User: The target is a DUF302 domain-containing protein from Pseudomonadota: MAVEGLVNLRSSFGPKETTERLKAELQASGLTVFAQIDHAAGAAGVGLELRPTEVVVFGNAKGGTPLMQASQTAGIDLPLKALIWQDAAGDTWLSYNDPAWIAQRHGVTDRTKTVTANMSTMLGAVAKAVTSPAA
The starting design is a 69-residue minibinder: QRRYEELLPEFDPDDDVSDDYQLFVLDFFERFAARRAGSADPDEVRSLNRLLRELRESVRRAIEFRRRR

Modelled complex:
């Protein structure tokens, strides 16, 4: 499943539970959930079939503004998004854009190393907590 | 399994980040760790506590560096 700039984690939970765990974790960590787009529901509404596919849009202006200060074009890739989806084998995945890829795409890697490292750490921590059972 | 340790932020005095940004990052991880404080896995708890100690120190150094300007 190699898409440039996309980080993928397999979830131990089904698609809907993974989405609810993600929203709860983001909100408890002080982030805002701006939107939830259910692409499978959208497809069903027009008579098309799509396996579970859902986007959660989330962030905080304090976290995202430094990247856009380095390049306003980064705003097309912000706020951050996570994709929760089920593959043909029945496995549930949580995916997100790698912040380093976002910075590279907009030509600001060297100016945003601390910001992108922190974003990666935050996303990695959330994604791991959401997709893995508690120990 | 102890991936939190691999993701520790590092202070860089040449980065142009504000005190408010760094306090936002600290607040995020303080909240995240608090949700895991009751974990039955002592390795996870130790890993998160180490992350927080290092992050607090990193933020402290960055704020002190900026105040000495």
């Amino acid at each position: 499943m190699a898409v440039e700039g996309l980080v993928n984690l397999r979830s131990s939970f089904g698609p809907k539970e993974t989405t609810e765990r993600l929203k709860a974790e983001l909100q408890a960590s002080g982030l805002t959930v701006f939107a939830q787009i259910d692409h499978a529901a959208g497809a069903a509404g027009v008579g098309l079939e799509l396996r579970p596919t859902e986007v959660v849009v989330f962030g905080n202006a304090k976290g995202g503004t430094p990247l856009m200060q380095a390049s306003q074009t980064a705003g097309i890739d912000l706020p951050l998004k996570a994709l929760i989806w089920q593959d043909a084998a029945g496995d549930t995945w949580l995916s997100y854009n790698d912040p380093a890829w976002i910075a590279q795409r907009h030509g600001v890697t060297d100016r945003t190393k601390t910001v992108t490292a922190n974003m990666s750490t935050m996303l990695g921590a959330v994604a791991k907590a959401v997709t893995s059972p508690a120990a | 399994q102890r991936r939190y340790e691999e993701l520790l932020p590092e202070f860089d005095p040449d980065d142009d980040v504000s005190d408010d940004y760094q306090l936002f990052v600290l607040d995020f991880f303080e909240r995240f760790a608090a949700r895991r404080a009751g974990s039955a896995d002592p390795d996870e708890v130790r890993s998160l506590n180490r992350l927080l100690r290092e992050l607090r120190e990193s933020v402290r150094r960055a704020i002190e560096f900026r105040r000495r300007r």
Where do they meet?

Advisor: The binder's first helix covers a largely helical target surface, with nonpolar L31, M122 and V126 flanked by E25, K62 and K128. The binder's N-terminal loop runs past target T114 and T121. All structures and binding effects here are computed, and only experiments could confirm them.

User: Binder A40, in a loop, grazes target A135. Is A40S predicted to bind more tightly or loosely than our starting baseline?

Advisor: Neither; predicted affinity is about the same. Serine hydrogen-bonds to the A135 backbone, perhaps merely trading away a bond to water.

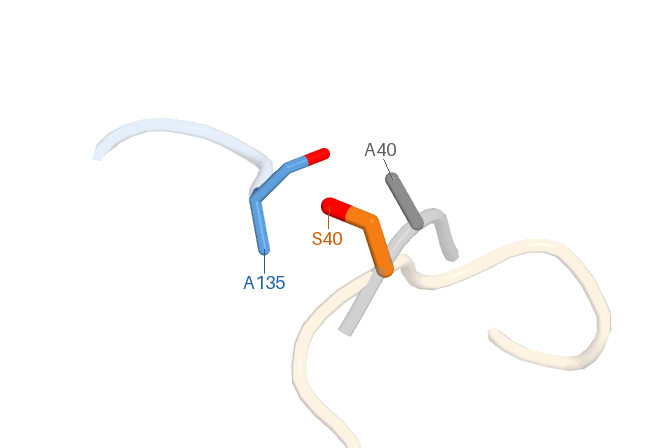
A40S beside target A135, with the old side chain gray, the new one orange and the target blue. Only one of the repeated predictions is pictured each time, with dashes for its possible hydrogen bonds; the text counts only contacts that most of the models share.

User: Binder E10 brushes target T114. Should E10D keep, gain or lose binding?

Advisor: It is expected to keep it. The shorter aspartate makes no lasting contact, suggesting that this loop contact matters little.

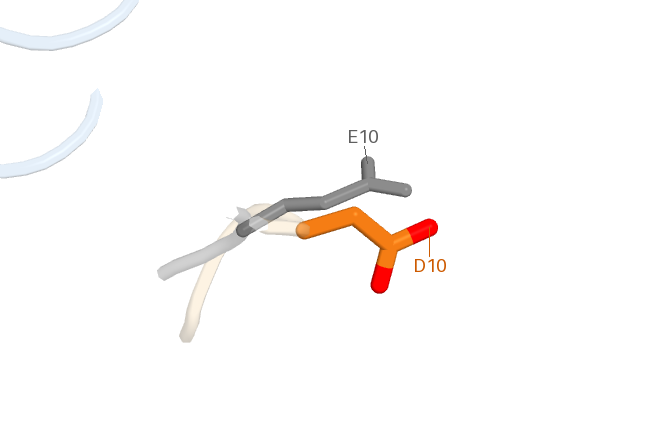
E10D in close-up.

User: Binder L7 touches target T121, Y21 meets target G63, P66, V115 and N118, and F32 meets target E25, A125 and A129. Binder R53 has no stable partner. Would you keep or drop L7F/Y21D/F32R/R53E?

Advisor: Drop it; predicted binding suffers greatly, and no reliable complex emerges. Swapping two interface rings for charges is a plausible cause, though no replacement is isolated.

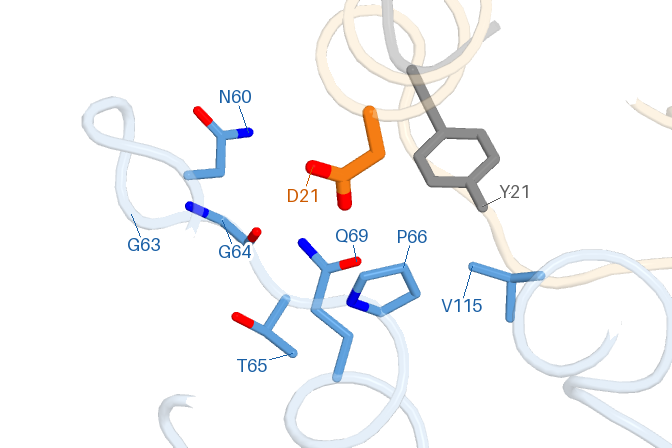
Y21D with target residues including G63, P66 and V115.

User: Binder R35 lies against target A28 and forms a salt bridge with target E25. Does R35F improve or worsen binding?

Advisor: Neither; the prediction looks neutral. Phenylalanine rests on target A24, E25 and A28, so packing may compensate for the lost charge pair.

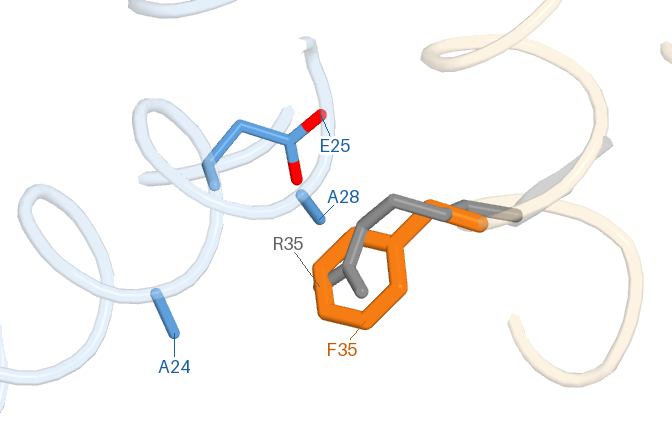
R35F with target A24, E25 and A28.

User: Binder Y21 hydrogen-bonds to target N118, V25 touches target N118 and M122, R36 pairs with target E25, and D41 touches target A135. Is Y21F/V25I/R36P/D41G worth synthesizing for tighter binding?

Advisor: No, it is predicted to bind worse. Binder F21 still packs but loses the hydrogen bond, I25 retains only target N118, and P36 and G41 disengage. Lost polar bonds or proline straining the helix could be responsible.

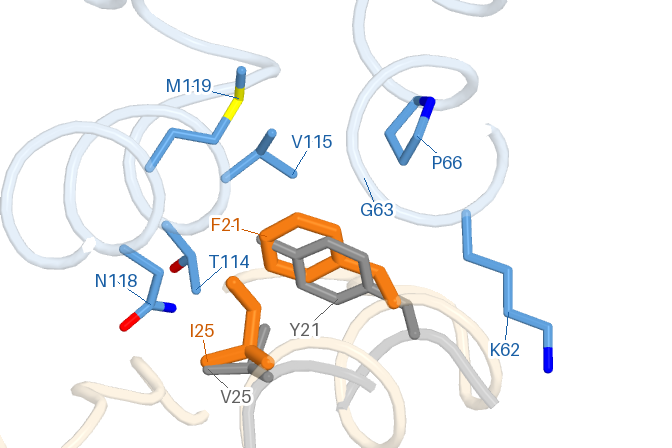
Y21F/V25I with target residues including P66, V115 and N118.

User: Binder R2 grazes target K128, F29 contacts target T121 and M122, R31 contacts target S29 and G30, and F32 covers target A125 and A129. If built, would R2G/F29Y/R31K/F32S beat the baseline?

Advisor: Probably not; it is predicted to fall far short, with no dependable placement. Losing the F32 ring may remove important nonpolar packing, although the other replacements could contribute.

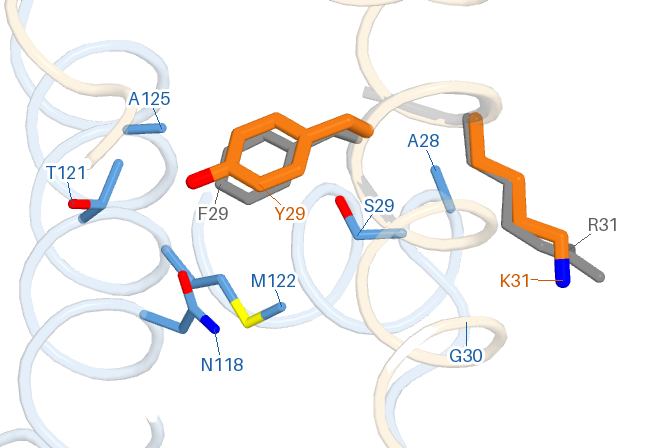
F29Y/R31K with target residues including S29, G30 and M122.

User: Binder D20, just before the first helix, skims target K62. Is D20P tighter or looser?

Advisor: Neither; modelled affinity roughly matches the baseline. Proline still skims K62. Binder V17 gains contact with target T114 while binder R36 loses its salt bridge, changes that may cancel.

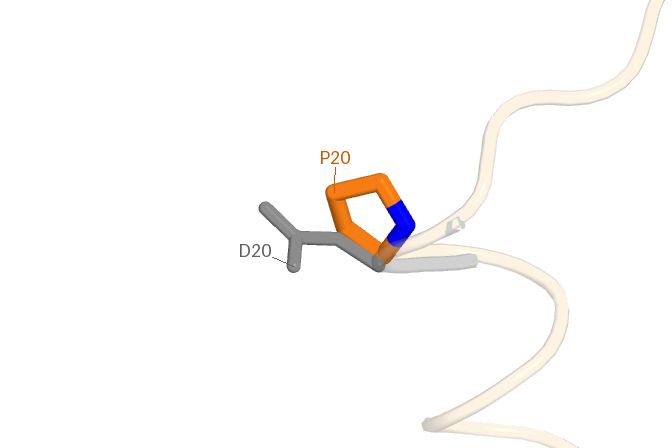
D20P in close-up.

User: Binder F28 sits against target S29, L31, M122 and V126, while binder E10, Y21 and R31 reach target T114, N118 and S29, respectively. Should E10Q/Y21F/F28K/R31L keep, gain or lose binding?

Advisor: It is expected to lose a great deal, and its position becomes uncertain. Burying lysine in a nonpolar patch is my main suspect, though the candidate cannot single it out.

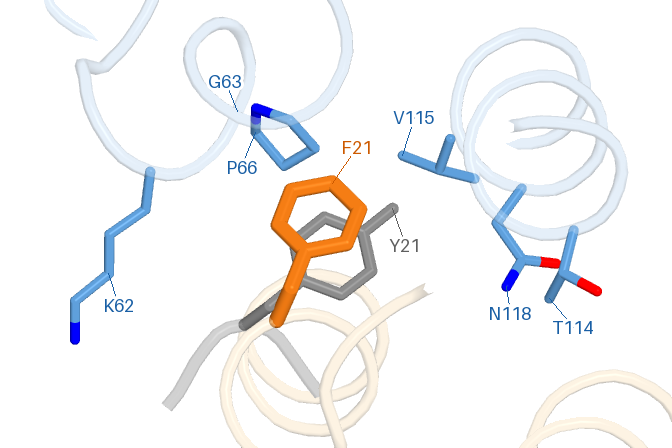
Y21F with target residues including G63, P66 and N118.

User: Binder Y21 and V25 touch target N118, F29 touches target M122, and R35 pairs with target E25. Keep or drop Y21W/V25Y/F29N/R35H?

Advisor: Drop it; computed binding is far weaker, with no trustworthy arrangement. Larger rings may crowd the interface while asparagine removes nonpolar surface.

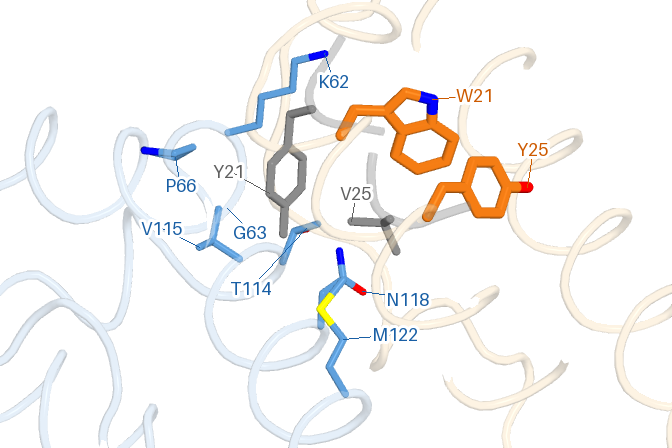
Y21W/V25Y laid onto the baseline pose, with target residues including P66, N118 and M122.

User: Binder Q22 makes no lasting target contact. Does Q22P improve or worsen binding?

Advisor: It improves predicted binding and becomes the baseline. Proline makes no lasting contact either. Binder V17 gains target P66, while binder D15 loosens its hold on target T114 and binder Y21 leaves target G63. These shifts don't explain the gain; proline may stiffen the helix's first turn, where it is usually well tolerated.

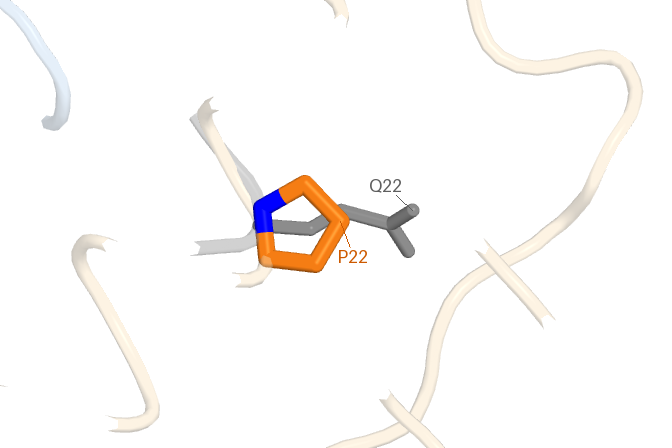
Q22P in close-up.

User: Binder R31 now lies along target A28, S29 and G30. Is R31A worth making for tighter binding?

Advisor: No, it is expected to bind worse. Alanine only grazes A28 and S29. Despite added contacts elsewhere, arginine's long side chain seems useful for covering this edge.

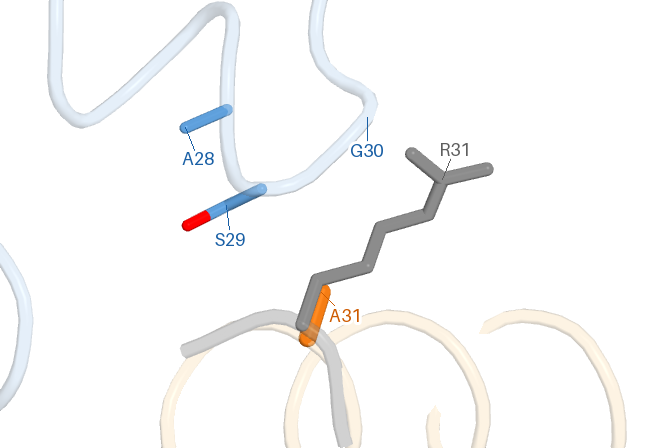
R31A with target A28, S29 and G30.

User: Binder R2 lightly touches target K128. Would R2Y beat the baseline?

Advisor: Probably not; they are predicted to be about even. Tyrosine packs against K128, and binder L7 against target T121, but packing near a potentially mobile chain end may bring little.

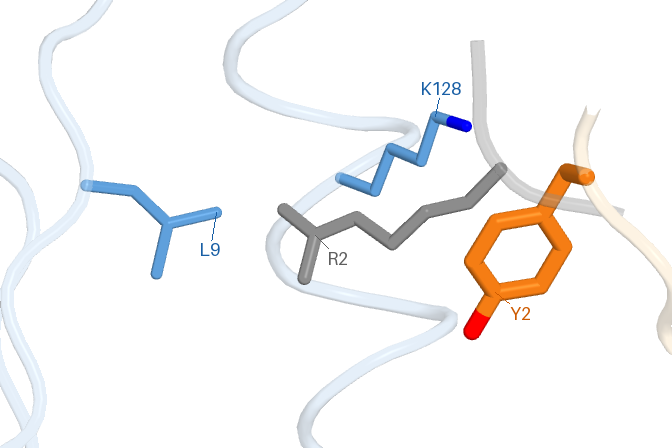
R2Y with target L9 and K128.

User: Binder F24 and F28 share target L31 and M122, F32 covers target A125 and A129, and R35 pairs with target E25. Is F24R/F28M/F32K/R35F tighter or looser?

Advisor: Much looser in the prediction, and the binder sits differently. Its R24 and F35 disengage, M28 touches target S29 and M122, and K32 meets target E25, A28 and S29. The lysine's new salt bridge and hydrogen bond apparently cannot make up for the aromatic core.

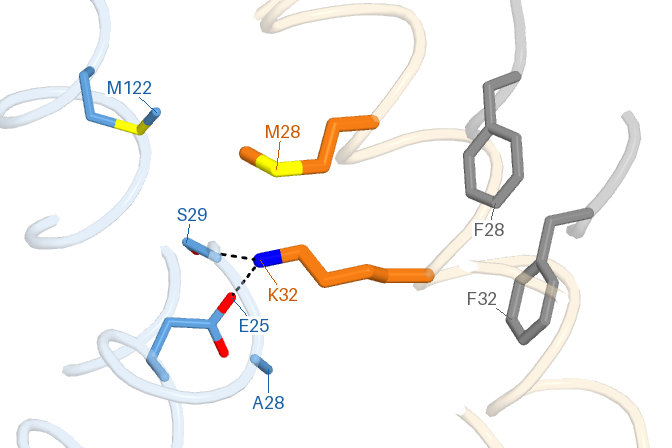
F32K/F28M with target E25, A28, S29 and M122, the old binder laid onto the new pose.

User: Binder F29 rests on target T121 and M122. Should F29V keep, gain or lose binding?

Advisor: It is expected to lose binding. Valine holds no target contact, suggesting that this position needs reach as well as nonpolar character.

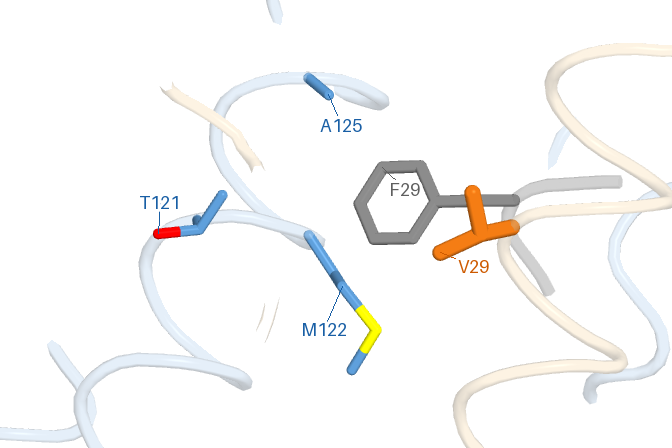
F29V with target T121, M122 and A125.

User: Binder R3 has no stable partner, F11 brushes target T114 and N118, D15 hydrogen-bonds to target T114, and R36 pairs with target E25. Keep or drop R3D/F11H/D15T/R36V?

Advisor: Drop it; predicted binding falls sharply, leaving no reliable pose. Candidate D20P tolerates losing that salt bridge, so disruption of the loop may contribute, but the cause is unresolved.

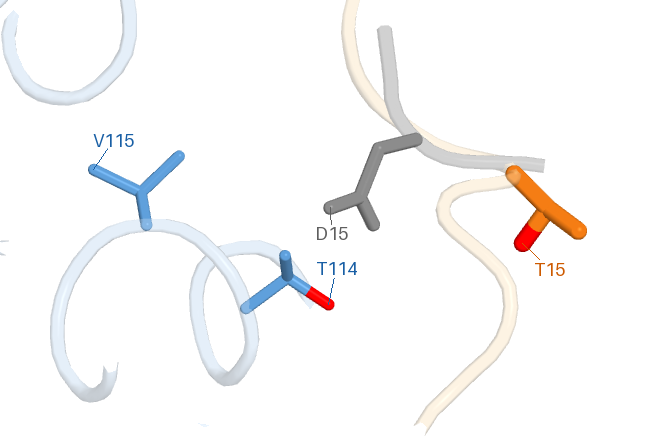
D15T with target T114 and V115.

User: Binder L7 now just grazes target T121, while binder E6, S58 and F65 lack lasting target contacts. Does E6D/L7F/S58Q/F65L improve or worsen binding?

Advisor: It improves predicted binding, and all four replacements join the baseline. Binder F7 spreads over target T121, G124, A125 and K128, while the other three stay disengaged. Binder Y4 gains target K128, and binder F29 gains target A125. The ring plausibly suits the flat surface left by glycine and alanine, but its effect is not isolated, and it does not rescue L7F/Y21D/F32R/R53E.

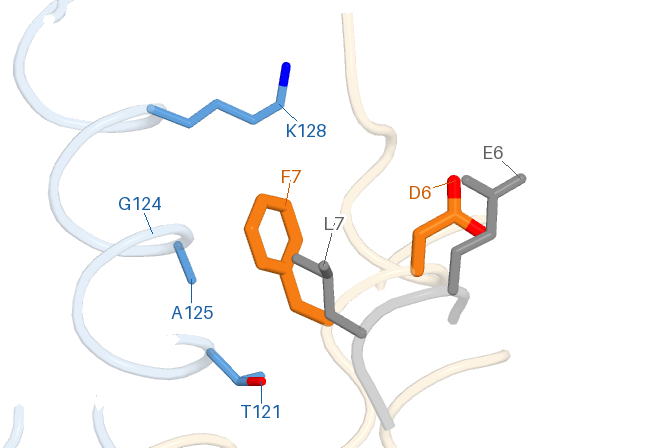
L7F/E6D with target T121, G124, A125 and K128.

User: Binder Y4 touches target K128, D12 skims target T114, F29 covers target M122 and A125, and R36 pairs with target E25. Would Y4W/D12Q/F29N/R36Y beat the baseline?

Advisor: Probably not; modelled binding falls far short, without a convincing complex. Removing the F29 ring may contribute, as F29V suggests, alongside the lost salt bridge.

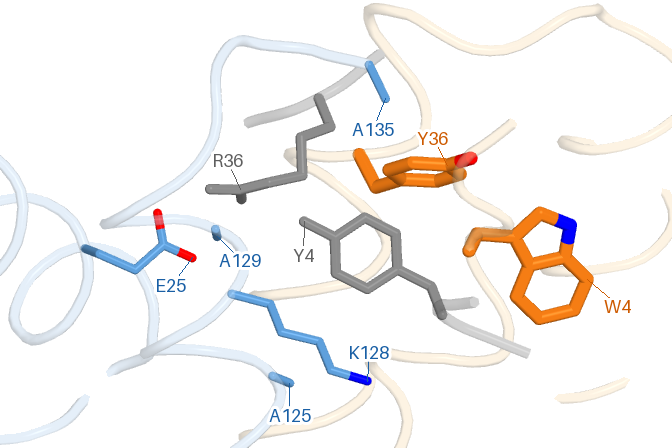
Y4W/R36Y with target residues including E25, K128 and A129.

User: Which design comes out best, and what does this target want?

Advisor: The best carries E6D/L7F/Q22P/S58Q/F65L and is predicted to bind far better than the start: QRRYEDFLPEFDPDDDVSDDYPLFVLDFFERFAARRAGSADPDEVRSLNRLLRELREQVRRAIELRRRR

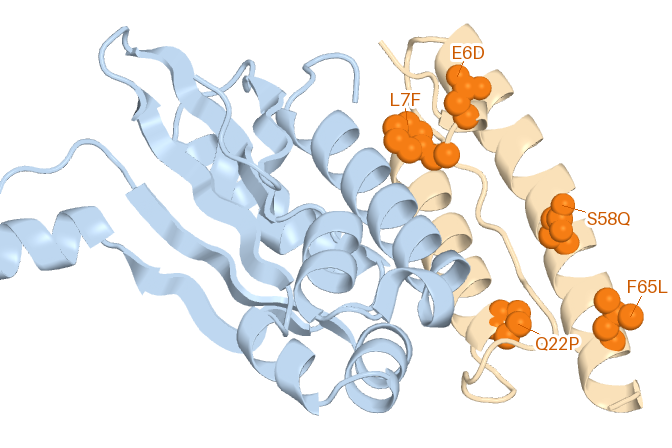
The whole final complex, target pale blue and binder pale orange, with side chains that differ from the start as orange spheres.

The predictions favor an aromatic helix face. Binder F24 and F28 cover target L31 and M122, binder F29 reaches target M122 and A125, and binder F32 covers target A125 and A129. Around that core, binder Y21 hydrogen-bonds to target N118, and a long side chain at binder 31 covers target A28 and S29. Binder D20 pairs with target K62, and binder R35 and R36 with target E25, though positions 20 and 35 each tolerate an uncharged replacement.

They also favor proline at binder 22 and, with its accompanying replacements, phenylalanine at binder 7. They disfavor shortening binder 29 or 31, and combinations that put charged or small polar residues in place of the core rings. Extra peripheral contacts at binder 2 or 40 bring no clear predicted gain.